# Reading a nanobody interface, mutation by mutation

The starting design is a 121-residue nanobody set against a largely helical surface of a chromosome segregation ATPase from Actinopolymorpha, possibly a single domain of that protein. Every structure and verdict here reflects how a structure prediction model sees the interface, and none comes from an experiment.

Target sequence: MKAATPTGKAAVCARALAVQNSVGVLTAQDYTKVRNSQQNIAQVQKNLQSLQAVAPPEWKEQIAALSRAVSQLGKAIENLQGQATTAKAWQALGSAAEGVGKSTDNLRQSLSSTCPDLREGLAH

Starting nanobody: QVQLVETGGGLVQPGGSLRLSCAASGFTFSDYNHGWARQVPGKGLEWVSYIASSGLILYQDSVKGRFTISRDNAKSTVYLQMNSLKPEDTAVYYCATLEPDEDGDGLKESWGQGTQVTVSS

Here is the predicted structure of the unmutated complex.
Amino acid sequence: MKAATPTGKAAVCARALAVQNSVGVLTAQDYTKVRNSQQNIAQVQKNLQSLQAVAPPEWKEQIAALSRAVSQLGKAIENLQGQATTAKAWQALGSAAEGVGKSTDNLRQSLSSTCPDLREGLAH
Amino acid sequence: QVQLVETGGGLVQPGGSLRLSCAASGFTFSDYNHGWARQVPGKGLEWVSYIASSGLILYQDSVKGRFTISRDNAKSTVYLQMNSLKPEDTAVYYCATLEPDEDGDGLKESWGQGTQVTVSS
């Protein structure tokens, strides 16, 4: 870090903001960047991989947890398209969406002292 | 008993707009998750949009950017604003409420009677 990466903190915070924004598009919090769900999920996963590559060890589990939650949301969306008449399919969608929201907020809270420009509420 | 009544359907030209309302009664509205689904003639029921009690919102891909779900807790009402309507949006639209903790007897969703939306030249 000291000799090789003069922008390490800036890189972490820029990539964390990219994660936050792409989650907002996925959960319909920013309609100006609407895309299909598969593309939105792939963009979040790409941003998470980018963040994971530069993140300090203390954040890696929370990044992985968000990646798993986003994968679960993608699966629930696909399953619901074939099972819209069942409460279990709707509950799985709701649980997965809530998991993405909670995991995003947990990551934001962990990063808030390092990256003060991350906005509250963009994860929901 | 949970009761859901949809209104606001009708006939509209392509590119037009409609706003559906779903008046709910018989439960604590703000605690429940809500959604919209549609029955296209000759096809099964297709989910359209979802709003969690937390406020998280999801849309099916075919309606993203055109439809907006919202809720008004004071009026116990869920809305679906439908803009840029297309002929393939023609369907009977149903409102749904999902009960979080009532199990043991089967599925726990409640549906309204539906409102017809027809998009035609």

Residues are numbered sequentially along each chain, without an antibody numbering scheme. The nanobody sits with both its loops and its framework against the target. In CDR2, Y50 touches target G94, L56 meets T27 and A97, and L58 rests on L73 and L93. Nanobody W47, L98 and W111 gather around target W90, while nanobody D61 and K64 form hydrogen bonds at target R35 and S37. Each round mutates the running best, initially this design, and is judged against it.

## 1. Y50L

Nanobody Y50, in CDR2, lies against target G94. What happens when Y50L replaces its ring with a branched aliphatic side chain?

The mutant outperforms the starting design in silico and becomes the running best. L50 packs against target W90, and nanobody A52, S54 and L98 gain contacts with target A97, G101 and Q91, respectively. The smaller residue probably lets CDR2 settle closer to the helix.

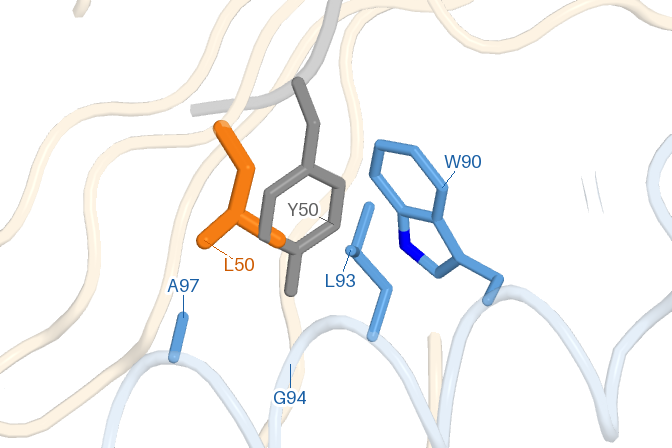
Y50L beside target W90, L93, G94 and A97, with the old side chain gray, the new one orange and target residues blue. In every panel, a dashed line is a polar contact in that particular model; the description keeps to bonds found in a majority of the models.

## 2. L98I

In CDR3, nanobody L98 touches target W90 and Q91. L98I moves the side chain's branch nearer the backbone. Does that matter?

The calculation has no real preference, so L98 stays. I98 keeps W90 and loses Q91, which nanobody L107 picks up. Nanobody L50 also reaches target L93, and N33 hydrogen-bonds to the backbone of target G94. These shifts apparently balance out.

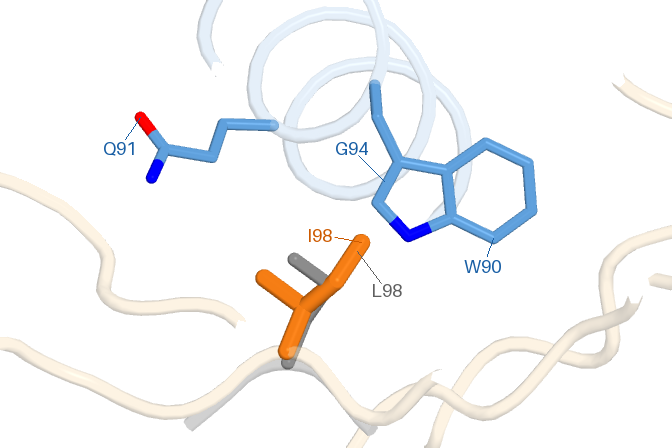
L98I with target W90, Q91 and G94.

## 3. L56F, I57A and Y59L

In CDR2, L56 now contacts target A97, V100 and L122, I57 rests on T27, and Y59 only grazes the target around Q29. How does the combination of L56F, I57A and Y59L fare?

It is favored by the calculation, and all three mutations enter the running best. F56 lies among target L26, T27, L73, A97 and V100. A57 makes a backbone hydrogen bond to T27, and both A57 and L59 pack against Q29. Nanobody L50 adds target L93 and G94, and N33 bonds to the G94 backbone. The ring plausibly fills a hydrophobic hollow while its smaller neighbors let the backbone approach, but no single mutation can take the credit.

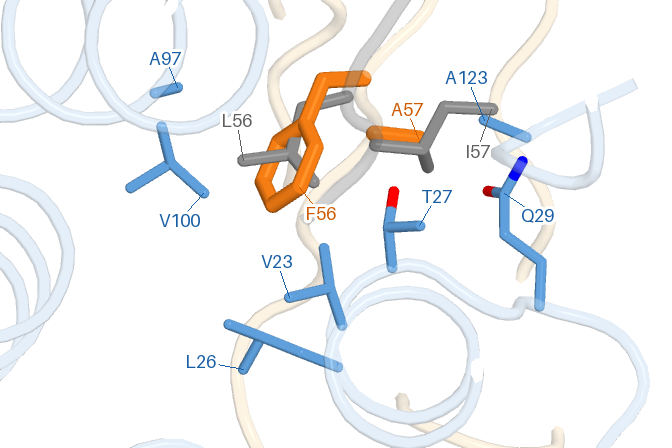
L56F and I57A with target V23, L26, T27, Q29, A97 and V100.

## 4. L98I

With CDR2 remodeled, nanobody L98 packs against target W90 alone. What does L98I do in this setting?

The result is again level, and the running best keeps leucine. I98 touches target Q91 as well as W90, so an added contact need not improve a design. Either isomer seems to give the tryptophan an adequate nonpolar partner.

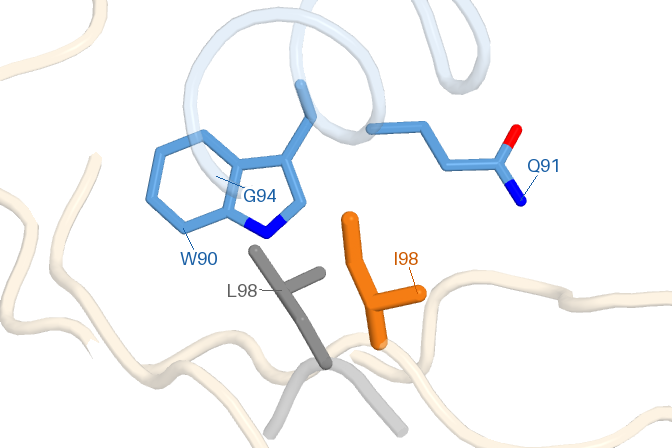
L98I beside target W90, Q91 and G94.

## 5. S53T, F56H and L98I

Nanobody S53 skims target E98, F56 occupies the hollow by target L26 and V100, and L98 touches target W90. What follows from making S53T, F56H and L98I together?

The variant underperforms badly in silico and is dropped. It has no reliable docked arrangement from which to read contacts. Since L98I alone was neutral, suspicion falls on CDR2. A polar histidine may suit the hydrophobic hollow poorly, though S53T could contribute.

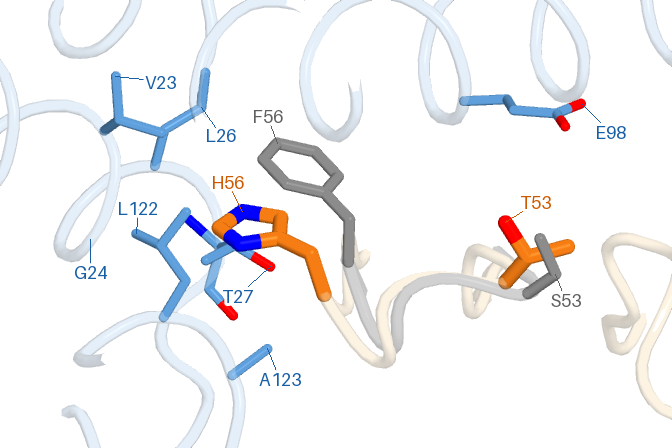
F56H and S53T laid onto the earlier design's pose, near target V23, L26, T27 and E98.

## 6. A57P, L58F and L107Y

Nanobody A57 bonds through its backbone to target T27, L58 packs against L73, L93 and A97, and L107 in CDR3 both touches and hydrogen-bonds to Q91. Where do A57P, L58F and L107Y take the design?

The calculation strongly disfavors the trio, and none is kept. P57 still touches target T27 and Q29, F58 shifts to I77, W90 and L93, and Y107 lies along A87, K88 and Q91. The backbone hydrogen bonds at both 57 and 107 disappear, a possible cost, but the three effects cannot be separated here.

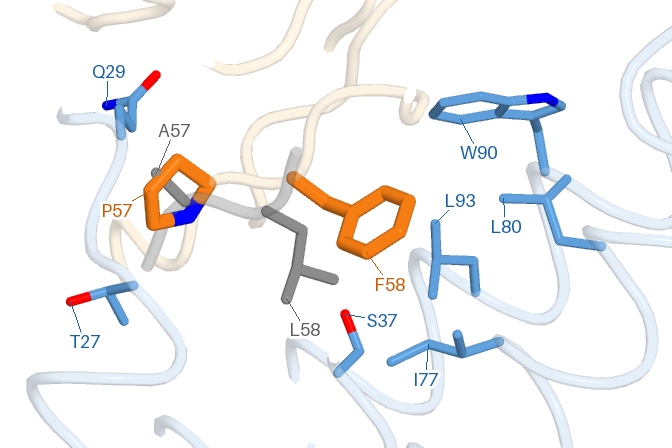
L58F and A57P with target T27, Q29, I77, W90 and L93.

## 7. L50M

Nanobody L50 sits against target W90, L93 and G94. How does the longer, unbranched side chain of L50M compare?

Methionine underperforms leucine in silico, so L50 remains. M50 touches the same residues, and the contacts alone do not explain the drop. Leucine's compact, less flexible shape may simply fit better.

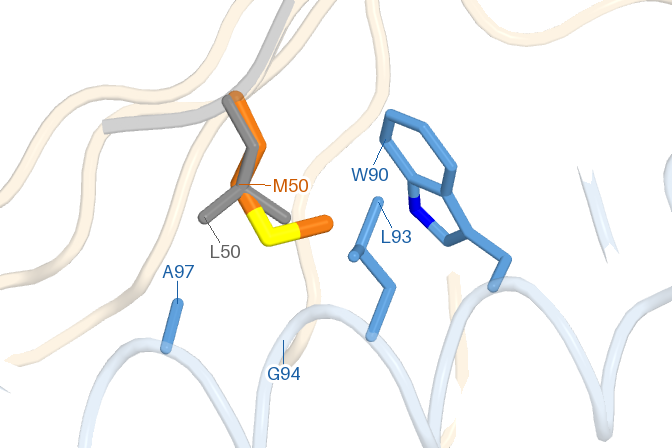
L50M among target W90, L93, G94 and A97.

## 8. G55F

G55 in CDR2 hardly reaches target A123, near the end of that chain. What comes of adding a ring with G55F?

The computed standing is essentially unchanged, and glycine stays. F55 merely brushes target L122, suggesting that this position lies at the rim, where added bulk finds little to pack against.

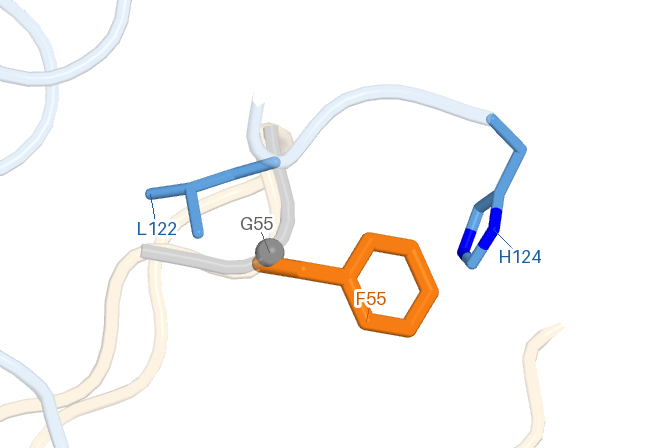
G55F near target L122 and H124.

## 9. G35D, S54L and F56L

Nanobody G35, in CDR1, is just within reach of target W90, S54 skims G101, and F56 sits among L26, T27, L73, A97 and V100. What is the effect of G35D, S54L and F56L?

This set is heavily disfavored by the calculation, which cannot place the nanobody with confidence, and it is discarded. Aspartate may put a charge in nonpolar surroundings, and L54 may crowd the helix. Earlier designs docked with L56, so that reversal may not be the whole explanation.

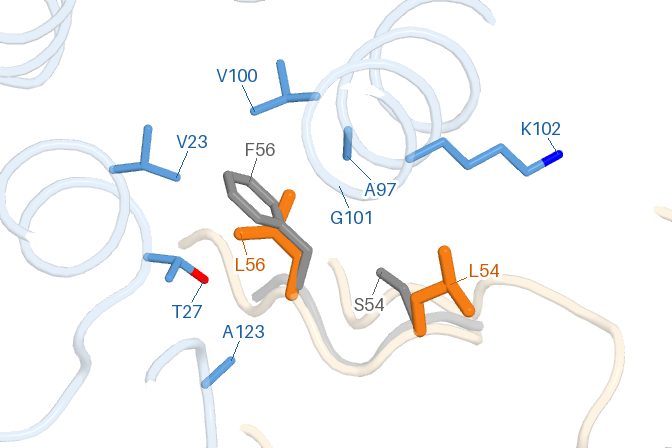
F56L and S54L laid onto the earlier design's pose, near target V23, T27, A97, V100 and G101.

## 10. N33D

In CDR1, N33 hydrogen-bonds to the backbone of target G94. N33D keeps its size and adds a negative charge. How does the interface respond?

The mutant falls far below the running best in silico and is set aside. D33 bonds to target Q91 instead. Nanobody L50 loses target L93, F56 loses L26, and A57 loses its bond to T27. Aspartate cannot donate a side-chain hydrogen bond to a backbone carbonyl and may be repelled by nearby target E98, either of which could shift the whole pose.

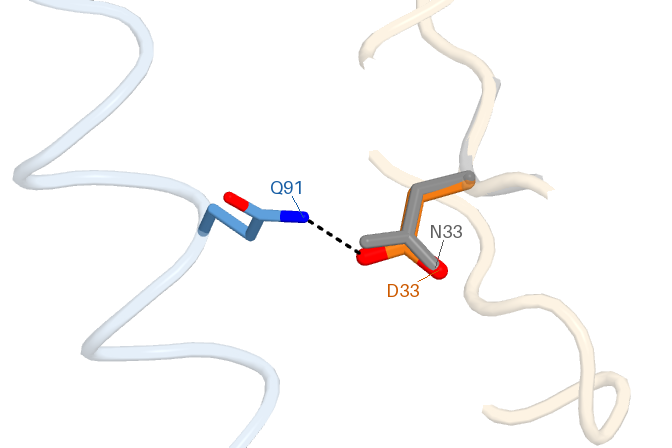
N33D near target Q91, with the old binder laid onto the new pose.

## 11. L50Y

L50Y restores the starting residue where nanobody L50 contacts target W90, L93 and G94. What does tyrosine do among its present neighbors?

It is disfavored by a wide margin, with no dependable predicted pose, so leucine is retained. The starting design did dock with Y50, which suggests that the remodeled CDR2 sits too snugly for the ring.

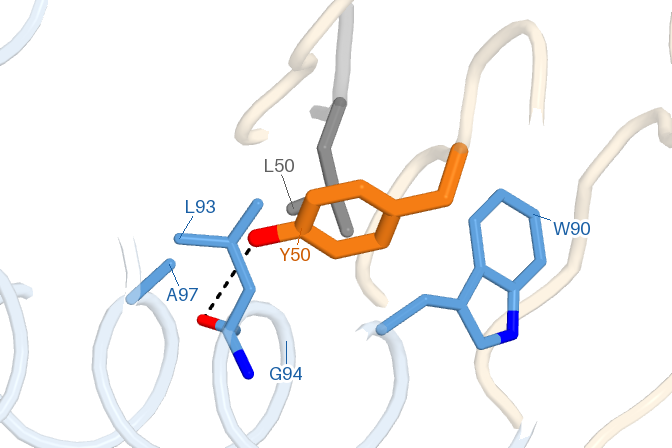
L50Y with target W90, L93, G94 and A97.

## 12. F56Y

Nanobody F56 contacts target L26, T27, L73, A97 and V100. What difference does the hydroxyl added by F56Y make?

The variant underperforms severely in silico, its placement becomes uncertain, and F56 stays. Burying a hydroxyl without a partner is costly, and there may be no room for it. That inference also fits the histidine variant of round 5.

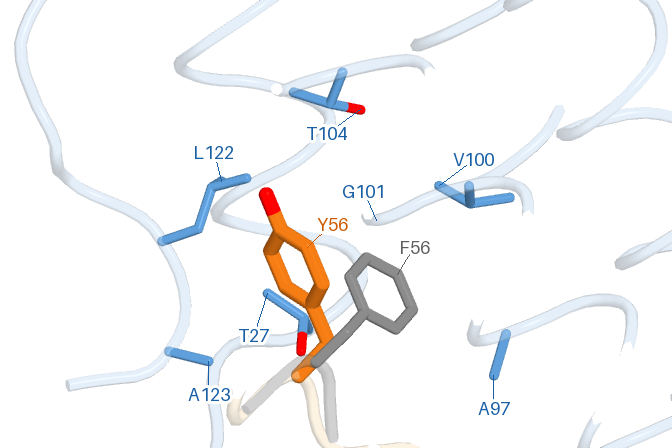
F56Y laid onto the earlier design's pose, near target T27, A97, V100 and G101.

## 13. S54V, G55F and L98H

Nanobody S54 and G55 make only glancing contact with target G101 and A123, respectively, while L98 packs against target W90. How do S54V, G55F and L98H perform together?

The calculation sharply disfavors them and finds no convincing pose, so the running best stands. G55F alone was neutral, which points toward the other mutations or their combination. Valine may crowd target G101, or histidine may be too polar for its place beside W90.

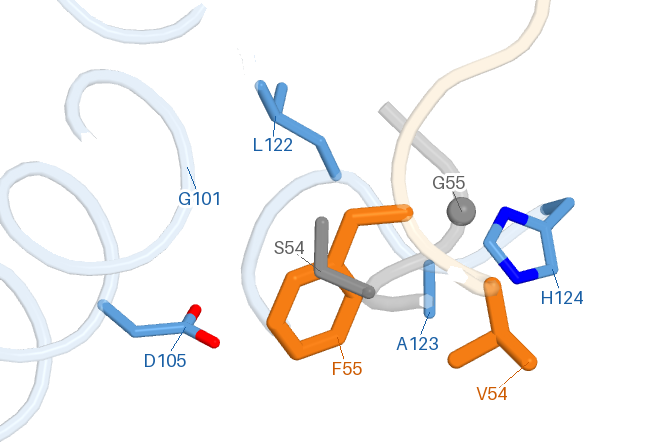
G55F and S54V near target G101, D105, L122 and A123.

## 14. L59I

Nanobody L59 leans on Q29 in a target loop. Does the change of shape in L59I register?

The two designs come out about even in silico, and L59 is kept. I59 meets the same glutamine, so this contact seems indifferent to where the side chain branches.

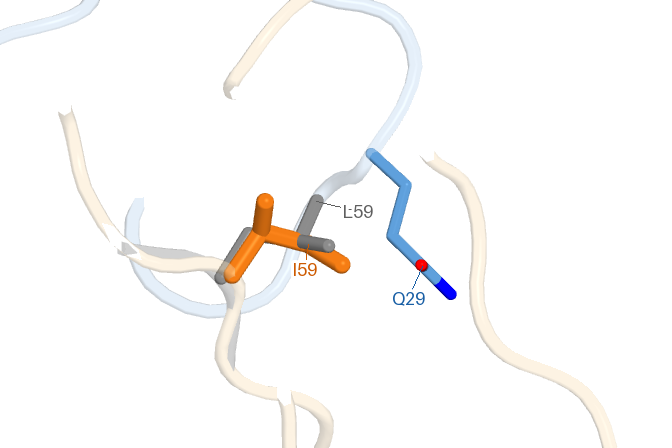
L59I beside target Q29.

## 15. N33S

Nanobody N33 still bonds to the backbone of target G94. What happens when N33S substitutes a short hydroxyl side chain for the amide?

Serine outperforms asparagine in silico and joins the running best. S33 gives up G94 and hydrogen-bonds to target E98 through both its backbone and its side chain. A small neutral donor suits a carboxylate, which would also help explain the poor showing of aspartate here.

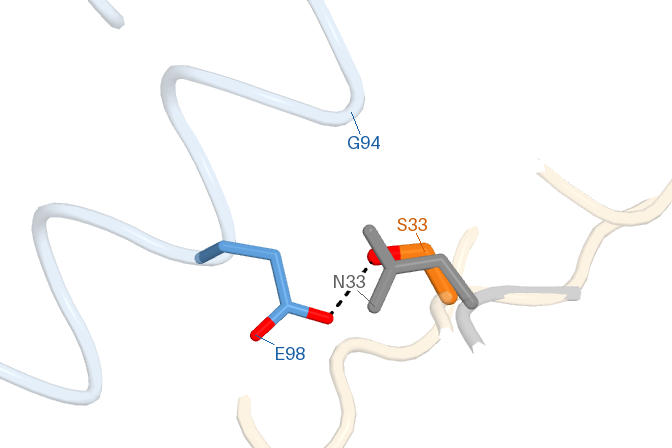
N33S with target G94 and E98.

## 16. A96G

At the base of CDR3, nanobody A96 touches target W90. What does removing its methyl group with A96G do?

The calculation rates the two about equally, and alanine remains. G96 is left barely in contact with W90. The methyl is probably a minor contributor, since several larger nanobody side chains already surround that ring.

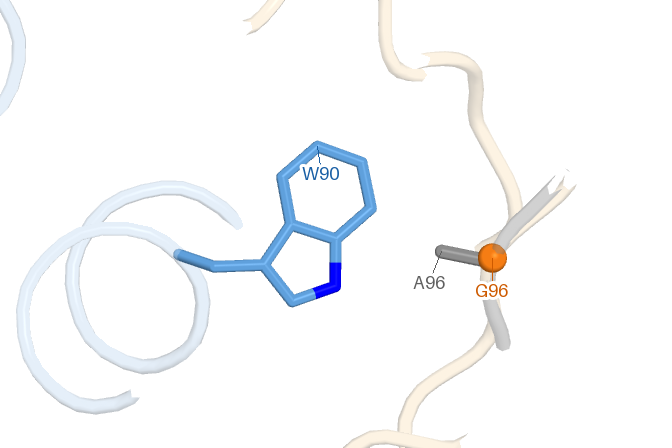
A96G next to target W90.

## 17. L58W

Nanobody L58 packs against target L73 and L93. How does this hydrophobic site take the larger side chain of L58W?

The mutant is strongly disfavored by the calculation, has no trustworthy pose and is not adopted. The indole is probably too big for the space between the helices. The poor result in round 6, which included L58F, is consistent with a size limit but does not establish one.

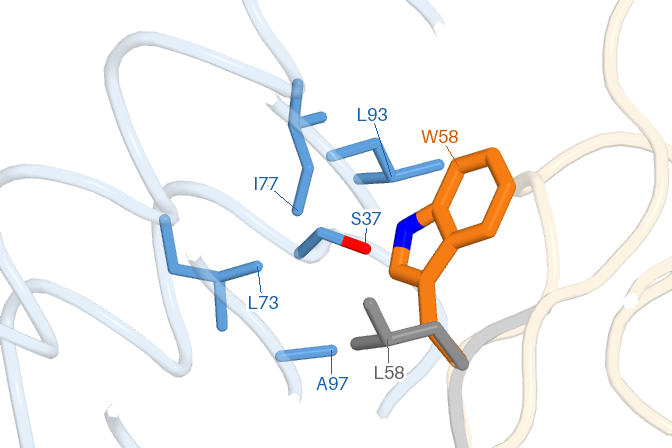
L58W laid onto the earlier design's pose, near target L73, I77, L93 and A97.

## 18. A57P

Nanobody A57 touches target Q29 and makes a backbone hydrogen bond to T27. What does A57P do by itself?

It underperforms by a large margin in silico, and alanine is retained. P57 scarcely touches T27, and nanobody K64 loses its bond to the backbone of target R35. Proline has no backbone NH and restricts the chain's shape, which likely explains why the T27 bond vanishes both here and in round 6.

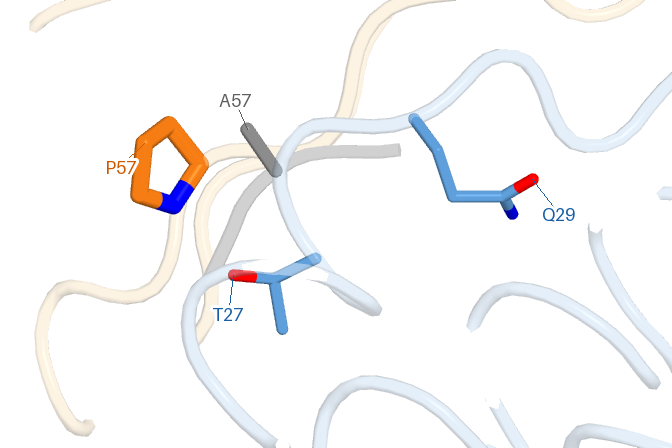
A57P with target T27 and Q29.

## What this target wants from a binder

The best design overall comes from round 15 and carries N33S, Y50L, L56F, I57A and Y59L. It far outperforms the start in silico, and its interface is predicted with confidence.

Final nanobody: QVQLVETGGGLVQPGGSLRLSCAASGFTFSDYSHGWARQVPGKGLEWVSLIASSGFALLQDSVKGRFTISRDNAKSTVYLQMNSLKPEDTAVYYCATLEPDEDGDGLKESWGQGTQVTVSS

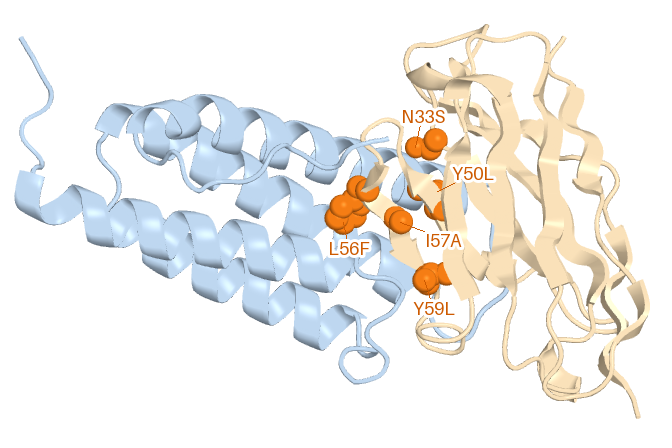
The whole final complex, with the target pale blue, the binder pale orange and side chains that differ from the start as orange spheres.

The predictions favor closely fitted hydrophobic side chains in CDR2: leucine at 50 against target W90, L93 and G94, phenylalanine at 56 in the hollow lined by V23, L26, L73, A97 and V100, and leucine at 58 against L73 and L93. Nanobody W47, L98 and W111 complete the packing around target W90. Isoleucine serves about as well at 59 and 98, and the mutations tried alone at 55 and 96 make little difference.

Around that core, the predictions favor a small neutral donor at 33 for target E98 and a residue at 57 whose backbone can bond to target T27. Nanobody D61 and K64 supply further hydrogen bonds at target R35 and S37, though neither was varied. The calculation argues against negative charge at 33, methionine or tyrosine at 50, polar rings at 56, proline at 57 and tryptophan at 58. Larger residues at 54 also merit caution, although they were tried only alongside other mutations.